# Mutational analysis of a nanobody interface with a nucleotidyltransferase domain

The target is a polymerase beta nucleotidyltransferase domain-containing protein from Candidatus Shapirobacteria.

Target sequence: MKKIYKNIALKYASILNKNGINVDALYLFGSRIKGTNDKYSDLDTCIVSKSFGEDRVKNSADLYFYTKNASPLIEPHPFSLTDFKDKSNDFAQEIQKTGVRII

Starting nanobody, numbered sequentially along the chain: QVQLQESGGGLVQAGGSLRLSCAASRSLSSRSIMNWYRQPPGMQRELVATITDDDRTMYADSVKGRFTISRDRARNTVYLQMNSLKPEDTGVYYCNAIEFYRSPPGRSKYWGQGTQVTVSS

The predicted pose of the binder on its target:
Amino acid sequence: MKKIYKNIALKYASILNKNGINVDALYLFGSRIKGTNDKYSDLDTCIVSKSFGEDRVKNSADLYFYTKNASPLIEPHPFSLTDFKDKSNDFAQEIQKTGVRII
Amino acid sequence: QVQLQESGGGLVQAGGSLRLSCAASRSLSSRSIMNWYRQPPGMQRELVATITDDDRTMYADSVKGRFTISRDRARNTVYLQMNSLKPEDTGVYYCNAIEFYRSPPGRSKYWGQGTQVTVSS
């Protein structure tokens, strides 16, 4: 994994924490992590937070708003603690299996 | 799958007002976000305002108190009311929609073609 992706992720987490979104875990995943990306690919970023309730749209809106201060590459994916731990959640399981945990 | 059409742009004097509209070709899912972005001349596209499917709103600091985002669900249309316009508000304004899926988690993004706003001094 390229060092620049880790630096972008850490900057994003810092911004989120300062703005009331506790970052309990951060995973990078997707094509940039698998090495199948092109120069236009997003940096898929999973944010696990106890601050996230069941309203996934609100969670997404909050995450998208703060990307402007970190990197236009970031494609955020919010998960509550409950949703991320749910073994029937295929997306959460894939992220844990194939992603790189930064935080 | 969703086409977005912006309208309402134009030339206006500083201190004036404009109302932008963004009409969607169909109703968006209950799990959607509508955004207004702008691209000033020679600069990066920047987020201006966002509205969630349950009408919560967020604004960039540069437009708070002057701009209001709103929605008409019957017309599948989102509005940006722009008051007290300044020359620095000049740019192309883009409508953006994000539909979210729960199972499996994912999303689709749609962009309009943009509408020019020019604020003269």

All structures and binding outcomes here are computed predictions, with no affinity measurements behind them.

## CDR2 and CDR3 along the target's helical face

The first mutant is D53R/F100V. In the starting binder, the initial reference, D53 lies against target V57 and near the like-charged target D55, while F100 rests on target S60 and Y64. With both mutations in the binder, predicted affinity falls. No reliable binding arrangement emerges, and the effects of the two mutations cannot be separated.

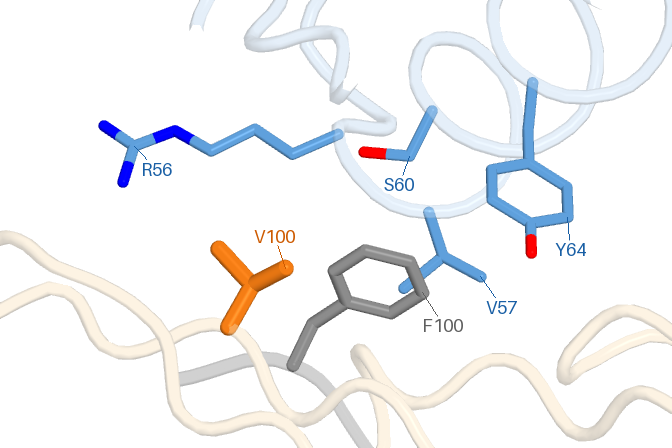
F100V beside target R56, V57, S60 and Y64, with the old side chain in gray, the new one in orange and target residues in blue. Here and below, any dashes link polar atoms that lie close in one sampled model; a bond that most other predictions lack is treated as absent in the text.

K109L replaces a CDR3 lysine that lies along target Y64 and forms a salt bridge with target E75. Predicted affinity following this mutation turns out lower. The mutant's placement is uncertain, plausibly because leucine offers hydrocarbon surface but no charge to pair with E75.

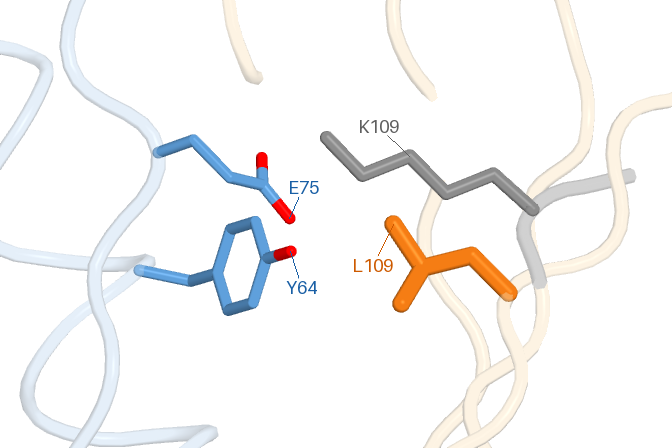
K109L with target Y64 and E75.

M58K changes a CDR2 methionine that rests on target F65. Upon this mutation, the complex is predicted to form far more readily, and the mutant becomes the reference. The lysine keeps the F65 contact and adds a salt bridge to target D62, although binder R107 loses its packing against target Y64. Lysine probably suits this site because its hydrocarbon stem can cover the ring while its charged tip reaches the acid.

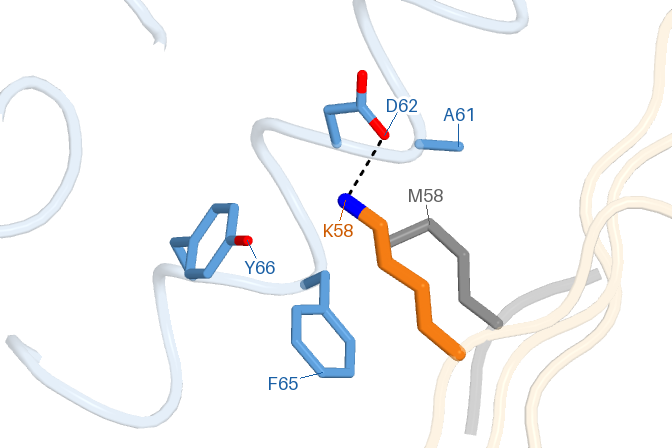
M58K with target A61, D62, F65 and Y66.

D53F replaces a CDR2 aspartate that now only grazes target V57. According to the prediction, it makes the binder much worse at holding the target. The model finds no dependable docking, which suggests that an aromatic ring is poorly accommodated here despite the nonpolar valine nearby.

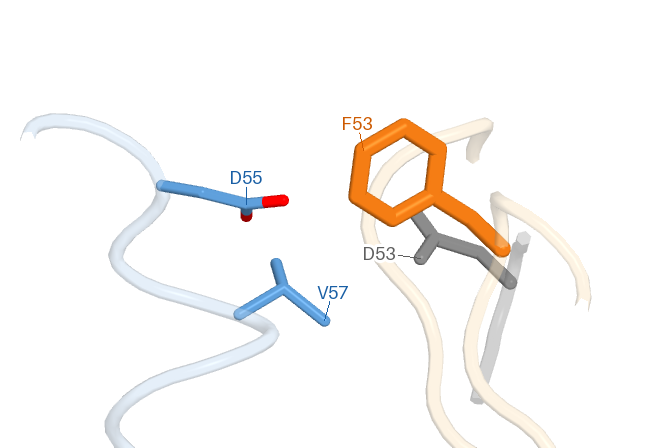
D53F with target D55 and V57.

## CDR1 and the target surface from V57 to F65

In R31H/G106R, the CDR1 arginine being replaced contacts target V57, whereas the CDR3 glycine has no consistent partner. This pair is expected to weaken the complex. H31 hydrogen-bonds to target D55 and touches target V57 and K58, while R106 finds no stable contact. The binder also shifts: its I33 and T52 meet target F65 and its K58 hydrogen-bonds to target N69, but its I33 leaves target S60 and its L47 leaves F65. The new contacts apparently do not repay the rearrangement, for which either mutation could be responsible.

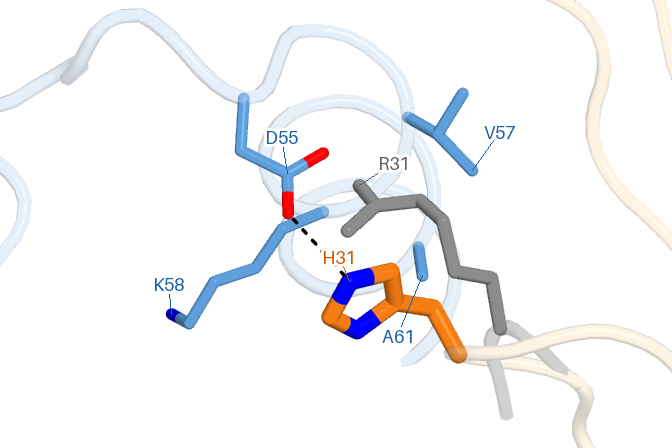
R31H with target D55, V57, K58 and A61, the old binder superimposed on the new pose.

R31M changes only the arginine lying against target V57. When methionine takes its place, predicted affinity falls. M31 still touches V57, so the contacts do not explain the loss.

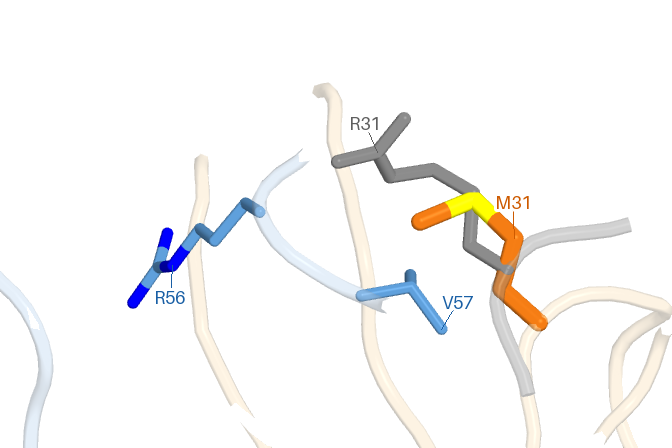
R31M with target R56 and V57.

K58A/I98P alters binder K58, which engages target D62 and F65, and binder I98, which rests on target Y64. Modelled affinity following these mutations turns out far lower. No trustworthy complex is obtained. Alanine cannot form the salt bridge and proline may distort the base of CDR3, so either could contribute.

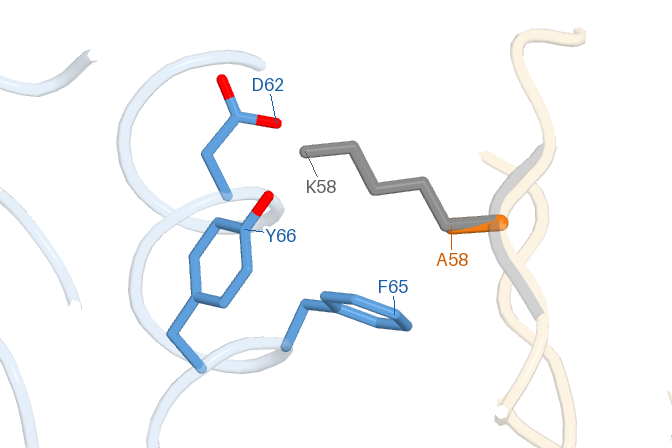
K58A with target D62, F65 and Y66, the mutant superimposed on the earlier design's pose.

## Binder positions 53 and 100 around target V57

D53S/F100L replaces the aspartate that skims target V57 and the phenylalanine now lying against target V57 and S60. Upon these mutations, the modelled complex forms more readily, and both pass into the new reference. S53 and L100 reproduce their predecessors' contacts; binder T52 gains V57, and binder L47 loses a contact with target K68. Less negative charge near target D55 or a closer fit around V57 might help, but neither mutation is isolated.

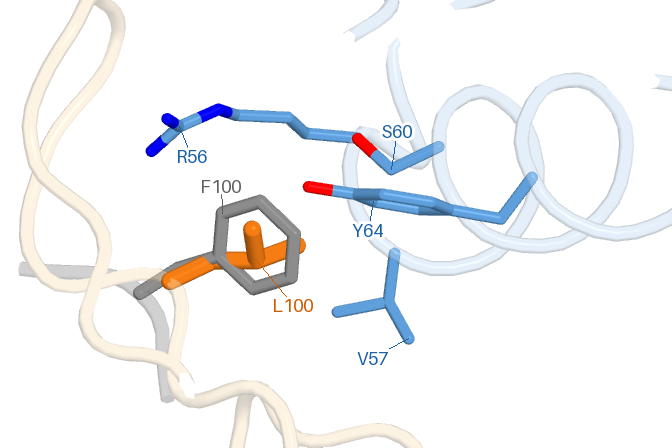
F100L with target R56, V57, S60 and Y64.

L100V shortens the leucine that contacts target V57 and S60. The prediction is that this makes the binder much worse at holding the target. Its position on the target becomes uncertain. Valine branches next to the backbone and probably lacks the reach of leucine or phenylalanine, which may also bear on D53R/F100V.

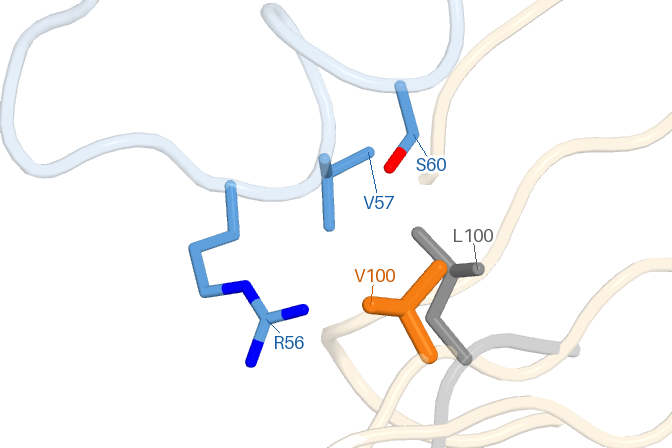
L100V with target R56, V57 and S60.

S53F/L100Q changes both the serine at the edge of target V57 and the leucine against target V57 and S60. The combination is expected to weaken the complex severely. No convincing binding mode remains. Phenylalanine at 53 was already unfavorable alone, so the result says little about glutamine at 100.

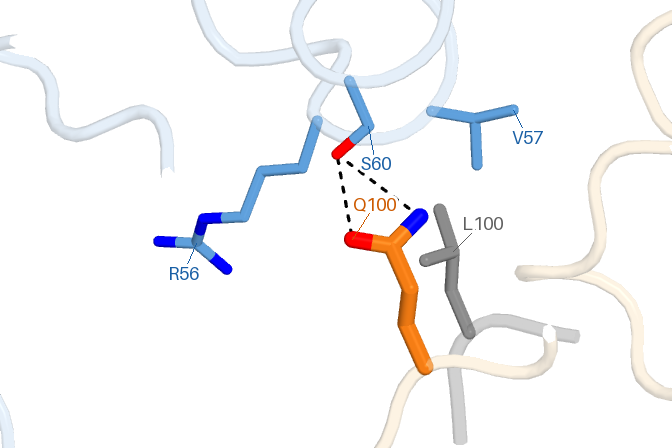
L100Q with target R56, V57 and S60.

## The contacts with target F65 and F91

K58M/P105V replaces binder K58, whose listed partner in the current reference model is target F65 alone, and binder P105, which rests on target F91. With these mutations in the binder, computed affinity falls. M58 touches target A61 and F65, while V105 only brushes target R56 and F91. Either the missing charge or the looser F91 contact might be responsible.

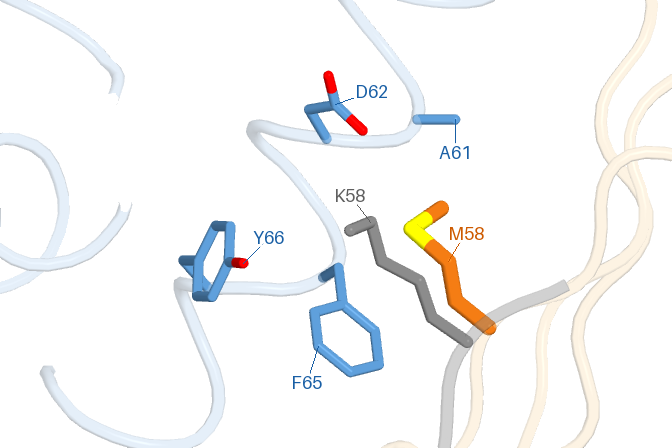
K58M with target A61, D62, F65 and Y66.

K58M alone changes the same lysine on target F65 and leaves binder P105 in place. Predicted affinity following this mutation turns out far lower. Methionine again touches target A61 and F65, so nonpolar contact seems insufficient. As with M58K, the result points to a need for positive charge near target D62, even though the salt bridge is not seen in every model. The milder loss in the double mutant hints that P105V partly compensates, for reasons the contacts do not reveal.

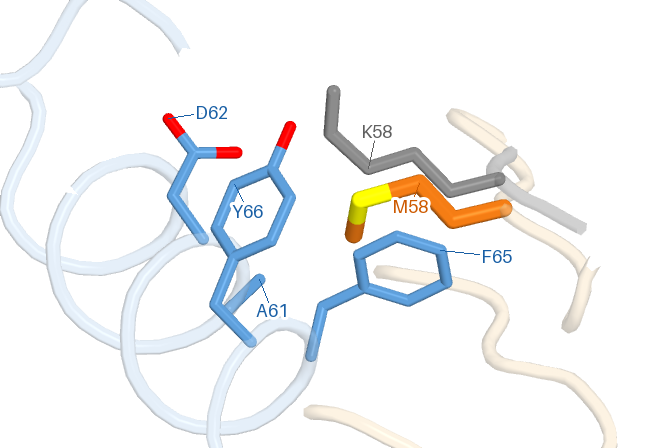
The single mutation K58M with target A61, D62, F65 and Y66.

## Nonpolar side chains facing target S60

I33Y enlarges a CDR1 isoleucine that sits against target S60, A61 and Y64. Upon this mutation, the complex is predicted to form less readily. Tyrosine retains those partners, adds target V57 and hydrogen-bonds to S60, and binder Q44 reaches target P72. However, binder R31 loses V57 and binder R56 loses its packing against target K58. The larger ring may push neighboring loops off the surface, offsetting its own added contacts.

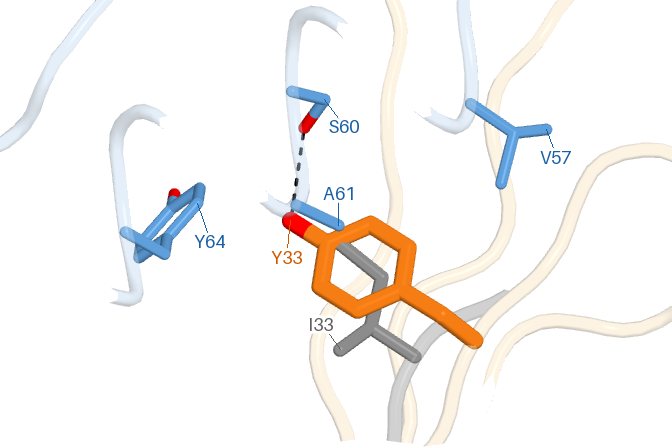
I33Y with target V57, S60, A61 and Y64.

L100D puts an acid in place of the leucine on target V57 and S60. According to the prediction, it leaves the binder far worse at holding the target. The mutant cannot be placed reliably. Aspartate probably sacrifices nonpolar contact and is costly to remove from water, and the nearby target R56 evidently does not make up for this.

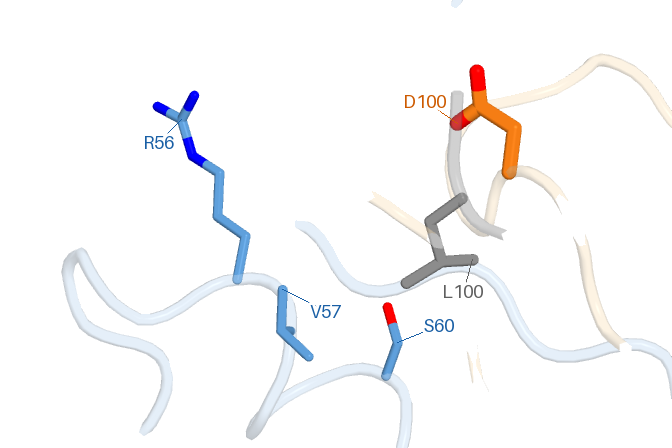
L100D with target R56, V57 and S60.

## The charged edge at target D55 and R56

R31E/D54T changes two binder residues that face like charges: R31 touches target V57 near target R56, and D54 lies near target D55. The pair is expected to strengthen the complex and becomes part of the reference. E31 keeps V57 and forms a salt bridge with target R56, while T54 hydrogen-bonds to target D55. Binder R102 also comes against target R56 despite their shared charge. Exchanging two repulsions for attractions is a likely explanation, although each mutation's share is unknown.

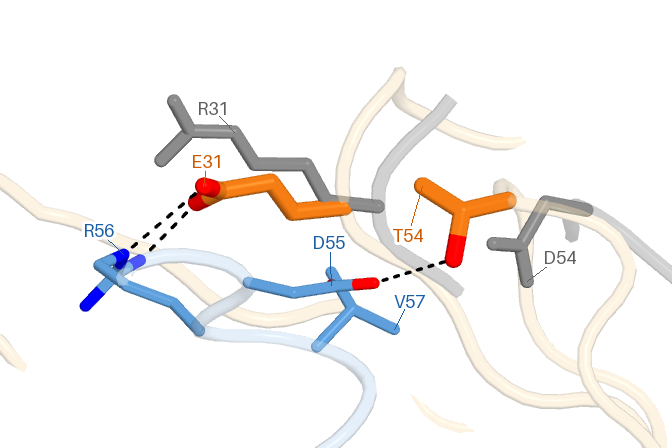
R31E/D54T with target D55, R56 and V57.

Y59I/R102V replaces binder Y59, marginally in contact with target F65, and binder R102, which lies against the like-charged target R56. When both go into the binder, predicted affinity roughly holds, and the reference is retained. I59 and V102 touch those respective partners only lightly. Relief of repulsion at 102 may balance the lost packing, or both positions may matter little.

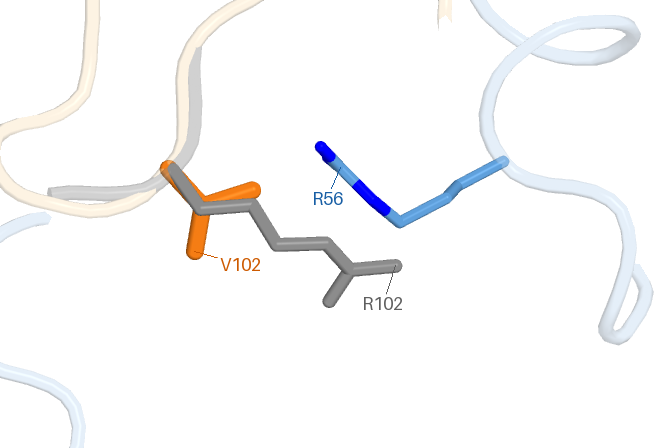
R102V with target R56.

R56S removes the binder's CDR2 arginine, which forms a salt bridge with target D55 and lies along target K58. Computed affinity following this mutation turns out higher, and the mutant becomes the reference. Serine keeps the contact with target K58, and binder T54 now nestles against D55, while binder E31 loses its bridge to target R56. Two salt bridges are thus dispensable here. Removing a positive charge beside target K58, or making room for T54, may outweigh them.

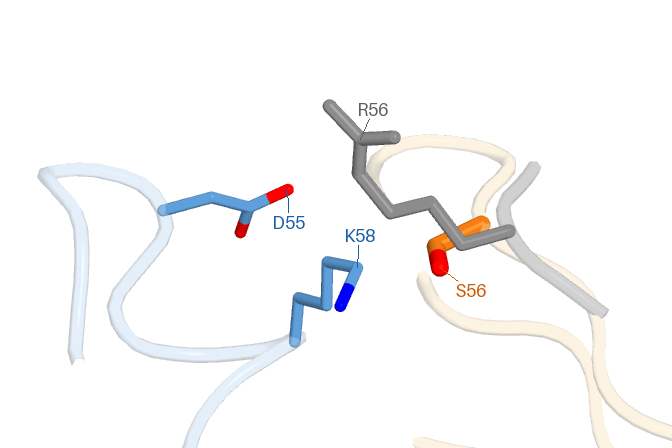
Binder R56S with target D55 and K58.

## CDR3 at target Y64

I98L moves the branch point of the side chain resting on target Y64. Upon this mutation, the modelled complex forms less readily. Leucine still touches Y64, but binder I33 and K109 lose their contacts with that ring, and binder L100 loses target V57. Isoleucine's shape probably helps seat the surrounding side chains.

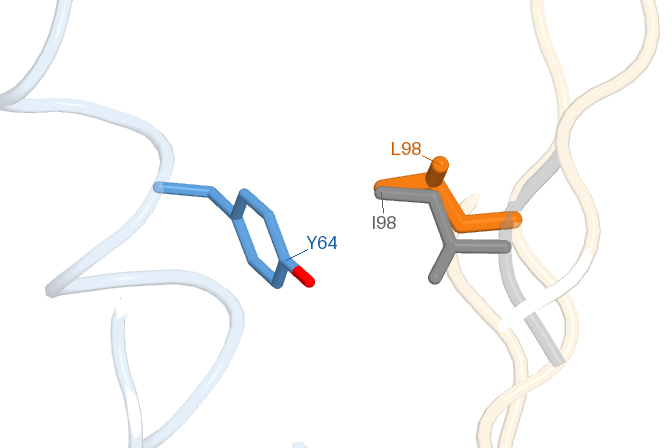
I98L with target Y64.

## What the target favors

The best design carries R31E/D53S/D54T/R56S/M58K/F100L. It is predicted to bind far better than the starting nanobody, and its interface is modelled with confidence.

Best design: QVQLQESGGGLVQAGGSLRLSCAASRSLSSESIMNWYRQPPGMQRELVATITSTDSTKYADSVKGRFTISRDRARNTVYLQMNSLKPEDTGVYYCNAIELYRSPPGRSKYWGQGTQVTVSS

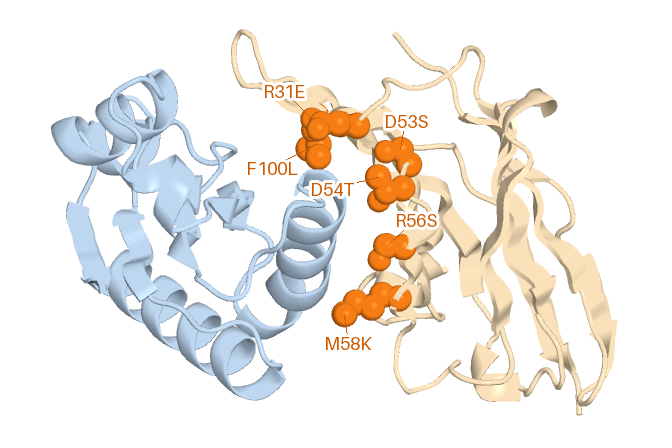
The whole final complex, with the target in pale blue, the binder in pale orange and side chains that differ from the start as orange spheres.

The predictions favor closely fitted nonpolar side chains along the target's helical face: binder I33 on target S60, A61 and Y64, I98 on Y64, and L100 on V57. Binder T52, L47 and P105 add contacts with target V57, F65 and F91, respectively. Tyrosine at 33, leucine at 98, and valine or aspartate at 100 each lower predicted affinity.

Positive charge is favored where a long side chain can cross an aromatic ring and reach an acid. The clearest case is binder K58, which touches target F65 and Y66 and pairs with D62. Binder K109 similarly spans target Y64 and E75, and nonpolar replacements are disfavored at both positions. Binder R107, never varied, also pairs with E75 and hydrogen-bonds to Y64 and the backbone of target P76.

Near target D55 through K58, the predictions favor small, neutral polar residues in CDR2, namely S53, T54 and S56, together with E31 in CDR1. Of these, only S56 is supported by a single mutation. They argue against an aromatic ring at 53, and against keeping arginine at binder position 56 merely for its salt bridge.